Designing a minibinder against the bacterial IS66 family insertion sequence element accessory protein TnpB

Target sequence: MIGLPAATRIYLAREPVDMRKGPDGLVAQVRASFTEDVFSGHVFVFLSRRLDRTKLLWWDRGGFVVLYKRLEAGRFRRPRVEADGQVVLSVAELHSLLEGIDLTHAPRAKLWSPRVA

Starting binder: MSELPREAVAIWRQEGDFSRALIYVSGLSERSLRRFARRARAIIEELGDGDAEVEEAEIRRDGRIVAYVLDVRDRSRRVFDALFELLDRASR

Modelled complex:
């Protein structure tokens, strides 16, 4: 899975996002939608209106990272929103949200393997 | 046994003046995967800075292409915007 520091918090946007937004657009969306600093190293999660796509944005030591995932079938499950409006995911909830990402079926050729390990 | 799940995944990373993306597409017909690959190459050639670092892989099962992997590093952000748009449309 994604290798994140233990103190990393995972914030889910309440509103859907247009999945055509690039990294700069996602940074702007974080600043508009969250009080947390976009450079904090925390993960900001966005879902499409149809709940079939997600983008994650985080700052990782001098650069932003974006992960995009789309499901062929089914939909991401939207976590319950608390009364104060903030949605914070546990690591387990993030894993469940990303359950449609199955890199174990892809051959792990040297040039394809994620380098983030 | 011959088909992979249909997936479209990308990890994009900012690396100073460069961007790098690892893109994986599976579970489409061989024709659709070839079309994706062709369009991705065209995007890189048209919008890239001329020095793009590109590695490609076709994953085969029973002689047929079942997935495509692209690893691209380039200074032009427009390449990655276009590749994300292509990826988002790949499943139609």
């Amino acid at each position: 899975m994604i290798g994140l520091p233990a103190a990393t918090r995972i914030y889910l946007a309440r509103e859907p996002v247009d999945m055509r937004k690039g990294p700069d657009g996602l940074v702007a969306q974080v600043r508009a939608s969250f009080t947390e600093d976009v450079f904090s190293g925390h993960v900001f999660v966005f879902l499409s209106r149809r709940l079939d796509r997600t983008k994650l944005l985080w700052w990782d030591r001098g650069g932003f990272v974006v992960l995009y995932k789309r499901l062929e079938a089914g939909r991401f499950r939207r976590p319950r929103v608390e009364a104060d409006g903030q949605v914070v995911l546990s690591v387990a909830e993030l894993h469940s949200l990303l359950e449609g990402i199955d890199l174990t079926h892809a051959p792990r050729a040297k040039l394809w393997s994620p380098r983030v390990a | 046994m011959s088909e992979l799940p249909r997936e479209a995944v990308a990890i994009w990373r900012q690396e100073g003046d460069f961007s790098r993306a690892l893109i994986y597409v599976s579970g489409l017909s061989e024709r659709s995967l070839r079309r994706f690959a062709r369009r991705a190459r065209a995007i890189i050639e048209e919008l890239g800075d001329g020095d793009a670092e590109v590695e490609e892989a076709e994953i085969r099962r029973d002689g047929r292409i079942v997935a495509y992997v692209l690893d691209v590093r380039d200074r032009s952000r427009r390449v990655f915007d276009a590749l994300f748009e292509l990826l988002d449309r790949a499943s139609r």

All structures and outcomes here are computed predictions, and none has been measured in the laboratory.

Round 1 makes the binder swaps Q14R and D71M. Gln14, on strand 1, rests against target Gly63 and Phe64 and hydrogen-bonds to the latter's backbone, while Asp71, on strand 4, has no regular partner. Put simply, the pair is predicted to make this binder stick far less tightly. No reliable binding arrangement emerges. Arginine may fit poorly in place of glutamine, but neither swap is tested alone. The starting design remains the current lead.

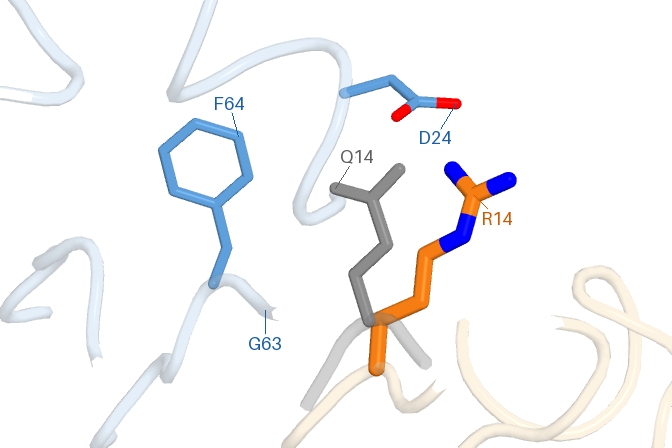
Q14R beside target Asp24, Gly63 and Phe64, with the old side chain gray, the new one orange and target residues blue. Each close-up shows one of several predicted models, with close polar atoms joined by dashes; some don't hold up in repeat predictions, and the text doesn't count them.

Round 2 tries A10S and E55Y. Binder Ala10, on strand 1, pairs backbones with target Tyr68, and binder Glu55, on strand 3, makes no lasting contact. If these swaps are introduced, binding is expected to weaken greatly. The binder's placement becomes uncertain, so contacts cannot tell us which swap is responsible.

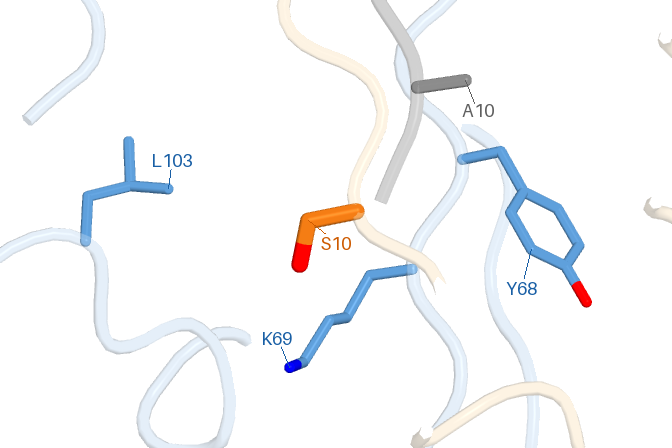
A10S laid onto the earlier pose, near target Tyr68, Lys69 and Leu103.

Round 3 tests D88A. Binder Asp88, on helix 2, forms a salt bridge with target Arg53 and a hydrogen bond with target Tyr68. In the model, this swap renders the binder less sticky. The binder shifts, and Ala88 meets target Arg20 and makes a backbone hydrogen bond with target Arg53. These probably cannot replace the bonds of the carboxylate.

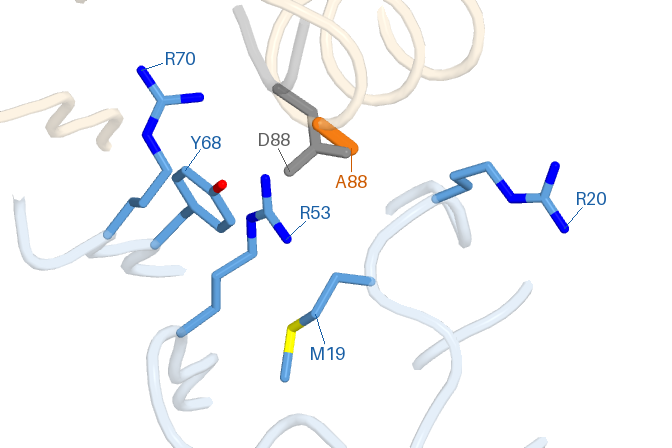
D88A among target Met19, Arg20, Arg53, Tyr68 and Arg70.

Round 4 combines L87V and A90D. Binder Leu87, on helix 2, leans on target Tyr68, while Ala90 in the following loop has no consistent contact. In this variant, the predicted bond with the target is about as strong as in the current lead. Val87 still reaches target Tyr68 and Asp90 only grazes target Arg70, which may explain the small effect. Neither swap is kept.

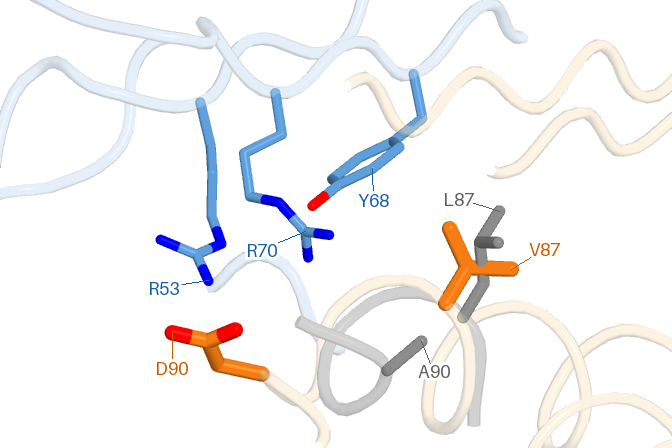
L87V and A90D near target Arg53, Tyr68 and Arg70.

Round 5 brings V9P and E55K. Binder Val9, on strand 1, brushes target Tyr68 and Lys69, and binder Glu55 has no steady partner. Carrying both swaps, the design is predicted to be a far weaker binder than the current lead. No dependable complex forms. Proline restricts the backbone and may distort the pairing strand, though the charge reversal could also contribute.

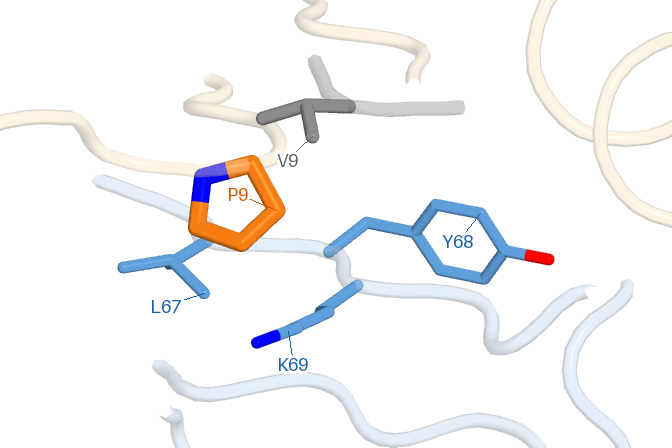
V9P beside target Leu67, Tyr68 and Lys69.

Round 6 changes the same lightly touching valine with V9I. When this swap is applied, the modelled hold on the target should strengthen. Ile9 reaches target Ile101, and as the binder shifts, its Ile11 meets target Trp112 and its Leu22 meets target Leu111. The extra carbon likely extends hydrophobic contact while keeping a branched shape that suits a strand. This becomes the current lead.

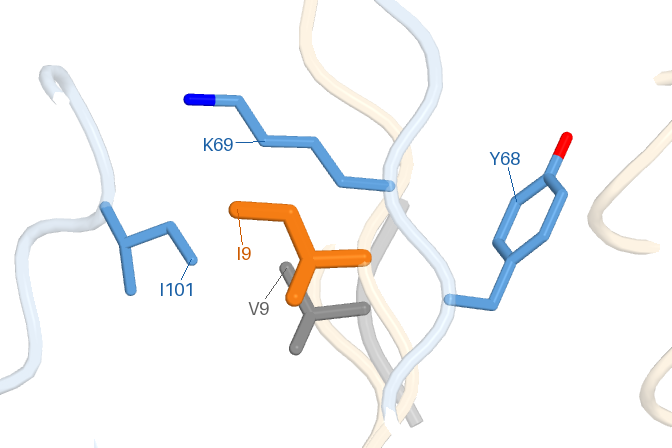
V9I with target Tyr68, Lys69 and Ile101.

Round 7 pairs I11T with F84L. Binder Ile11, on strand 1, lies against target Leu67 and Trp112, and binder Phe84, on helix 2, against target Met19, Lys55 and Tyr68. Put simply, these swaps are computed to make the binder stick much less tightly. It finds no convincing position. Both swaps shrink hydrophobic surface, a plausible cause, but their effects cannot be separated.

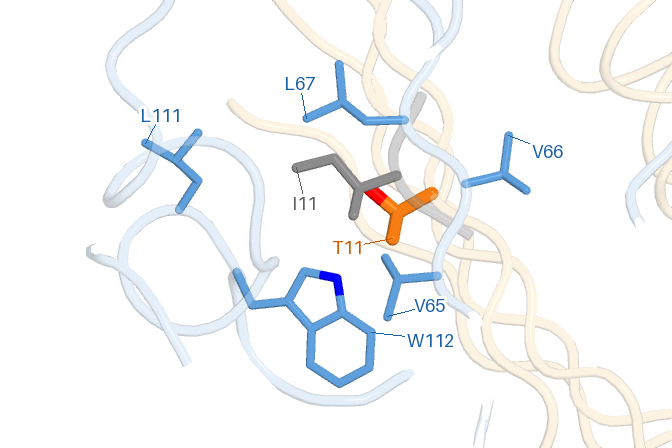
I11T near target Val65, Val66, Leu67, Leu111 and Trp112.

Round 8 introduces W12Y and L22E. Binder Trp12, on strand 1, touches target Pro23, Phe64 and Val66, and binder Leu22, on strand 2, touches target Leu111. With these swaps in place, binding is predicted to improve. Tyr12 gives up target Phe64 but keeps the other contacts, including backbone pairing with target Val66, while Glu22 only skims the target. In the shifted complex, binder Arg6 pairs backbones with target Glu72, and binder Glu7 forms a salt bridge with target Lys69. The gain may come from this repositioning. Both swaps enter the current lead.

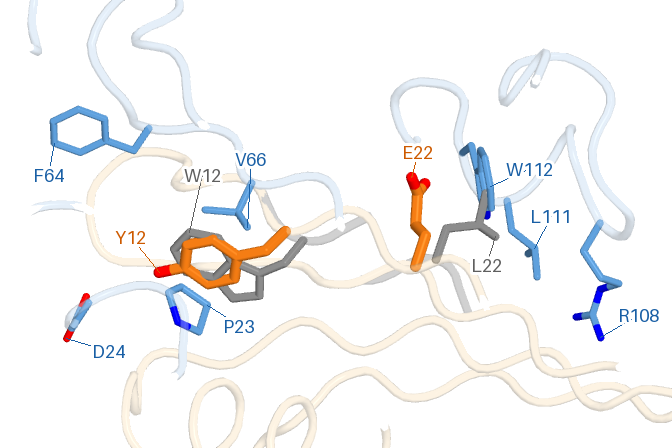
W12Y and L22E with target residues including Pro23, Phe64, Val66, Leu111 and Trp112.

Round 9 makes E7S and A10I on strand 1, where Glu7 bridges to target Lys69 and Ala10 pairs with target Tyr68. In the prediction, they render the binder less sticky. Ser7 touches the same lysine without a salt bridge. Ile10 keeps its pairing and adds packing, but helix 2 loses contact with target Gly22 and Pro23. Either the lost charge or the added bulk could be responsible.

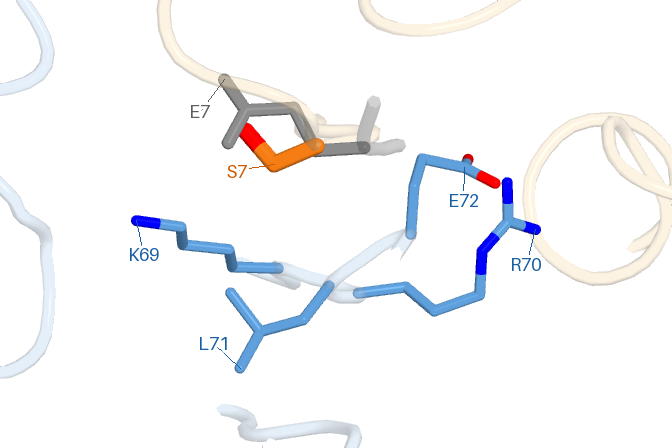
E7S beside target Lys69, Arg70, Leu71 and Glu72.

Round 10 tries P5E in the binder's opening loop and D74S on strand 4, neither site being in regular contact. In this variant, the computed bond is about as strong as in the current lead. Glu5 bridges to target Lys110 but sits near target Glu99, so attraction and repulsion may cancel. Ser74 finds no partner, and the lead is unchanged.

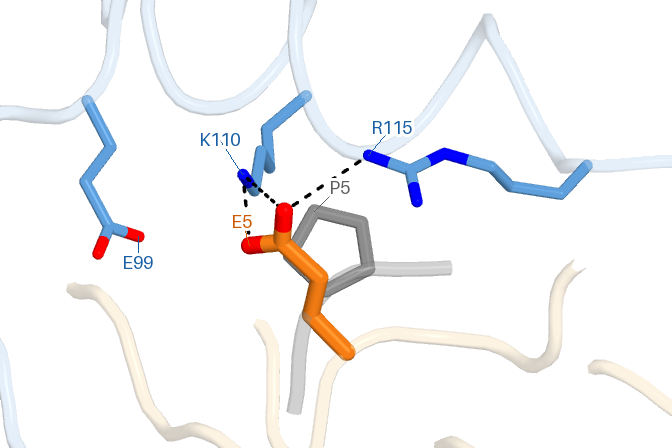
P5E near target Glu99, Lys110 and Arg115.

Round 11 combines E55D and F84R. Binder Glu55 still lacks a stable contact, while binder Phe84 now rests on target Pro23 and Tyr68. Carrying these swaps, the design is expected to bind far more weakly than the current lead. No trustworthy placement results. A charged arginine probably suits this hydrophobic patch poorly, although E55D cannot be ruled out.

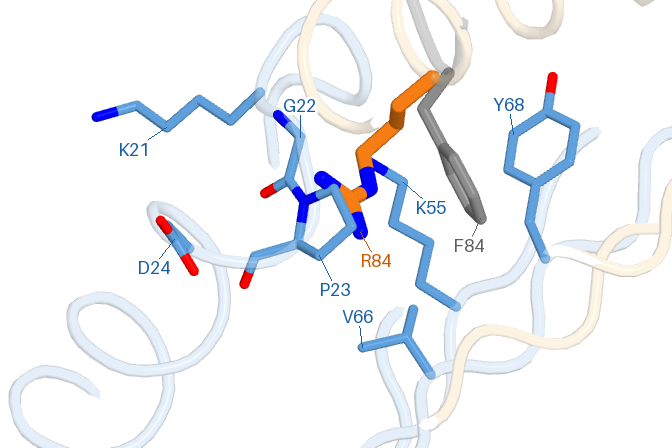
F84R laid onto the earlier pose, near target residues including Pro23, Lys55, Val66 and Tyr68.

Round 12 makes Y12W and V69A. Binder Tyr12 touches target Pro23 and Val66, and binder Val69, on strand 4, currently has no firm contact. When both are applied, predicted binding should weaken. Trp12 regains target Phe64 and Ala69 grazes target Ala109, but binder Gln14 stops packing against that phenylalanine and binder Arg6 loses its backbone pairing. Together with round 8, this suggests that tyrosine seats the strand better, though neither round isolates it.

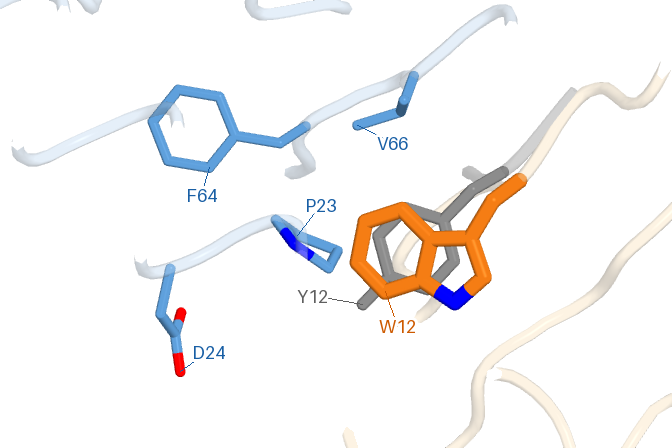
Y12W with target Pro23, Asp24, Phe64 and Val66.

Round 13 tests E56V and A90E. Binder Glu56, on strand 3, has no regular partner, while binder Ala90 now makes a backbone hydrogen bond with target Arg70. Put simply, the pair is predicted to make the binder stick far less tightly. Neither new residue holds a contact, and binder Ala8 also stops packing against target Arg70. These modest losses do not readily explain so large a drop.

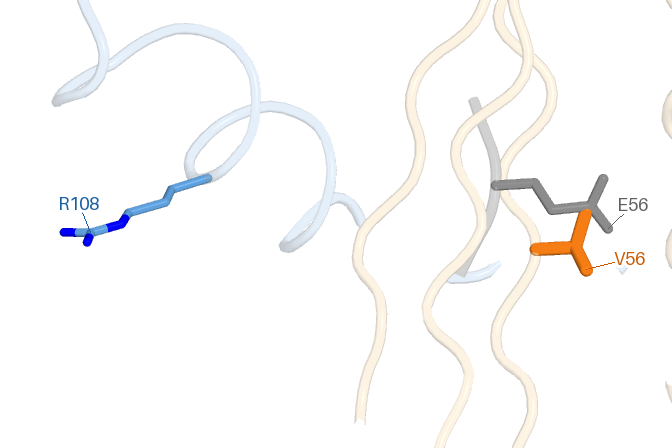
E56V with target Arg108.

Round 14 brings R6I and E7R. Binder Arg6, in the opening loop, pairs with target Glu72, and binder Glu7 bridges to target Lys69. If both are introduced, binding is expected to stay about the same. Ile6 now touches target Lys69, Arg7 pairs with target Arg70 and bridges to target Glu72, and binder Pro5 takes over backbone pairing with that glutamate. One set of contacts apparently substitutes for another. The lead stays as it is.

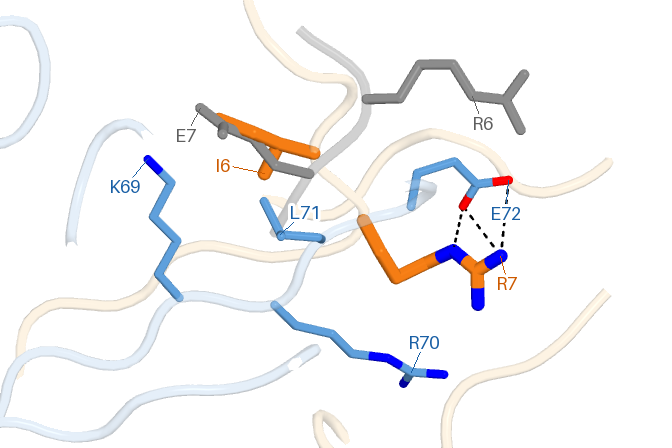
R6I and E7R beside target Lys69, Arg70, Leu71 and Glu72.

Round 15 makes A8R and E56Y. Binder Ala8, on strand 1, pairs with and rests against target Arg70, while binder Glu56 has no lasting contact. In the model, these swaps render the binder stickier. Arg8 keeps the pairing and adds a salt bridge to target Glu72, despite the like charge of target Arg70 nearby. Tyr56 settles against target Trp112. The charge pair, the aromatic contact or both may account for the gain, and both swaps join the current lead.

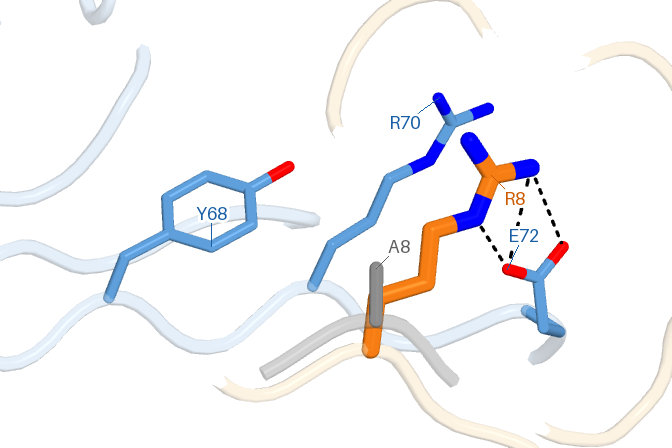
A8R near target Tyr68, Arg70 and Glu72.

Round 16 tests D88L. Binder Asp88 still bridges to target Arg53 and hydrogen-bonds to target Tyr68. In this variant, the predicted bond is far weaker than in the current lead. Leu88 lies against target Arg20 and Tyr68 but makes neither polar bond. As with alanine, nonpolar contact seems a poor substitute for the carboxylate.

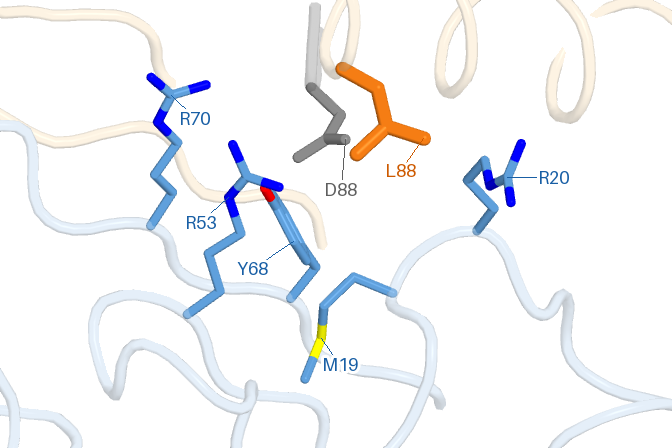
D88L among target Met19, Arg20, Arg53, Tyr68 and Arg70.

The best design overall comes from round 15 and carries A8R, V9I, W12Y, L22E and E56Y. It is predicted to bind far better than the starting design, with a confidently modelled interface.

Final binder: MSELPRERIAIYRQEGDFSRAEIYVSGLSERSLRRFARRARAIIEELGDGDAEVEYAEIRRDGRIVAYVLDVRDRSRRVFDALFELLDRASR

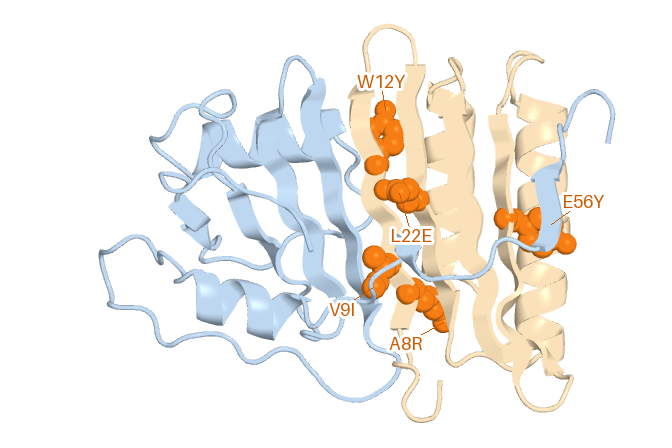
The final complex, with the target pale blue, the binder pale orange and side chains that differ from the start as orange spheres.

The predictions favor a binder whose residues 6 to 14 pair backbones with the target from Phe64 to Glu72. Along that stretch, they favor isoleucine at 9 to reach target Ile101. The best design also has arginine at 8 for target Glu72, a hydrophobic residue at 11 for target Leu67 and tyrosine at 12 for target Pro23 and Val66, with an aromatic residue at 56 for target Trp112, though evidence for these comes only from paired swaps. On helix 2, the predictions favor aspartate at 88 facing target Arg53 and Tyr68, probably with phenylalanine at 84 and a hydrophobic residue at 87.

They disfavor nonpolar residues at binder position 88. Less certainly, they warn against proline in the pairing strand, polar residues at 11 or 84, and replacing binder Ala10 or Gln14. Positions without obvious contacts also deserve caution, since every pair that changes binder Glu55 is predicted to bind far worse.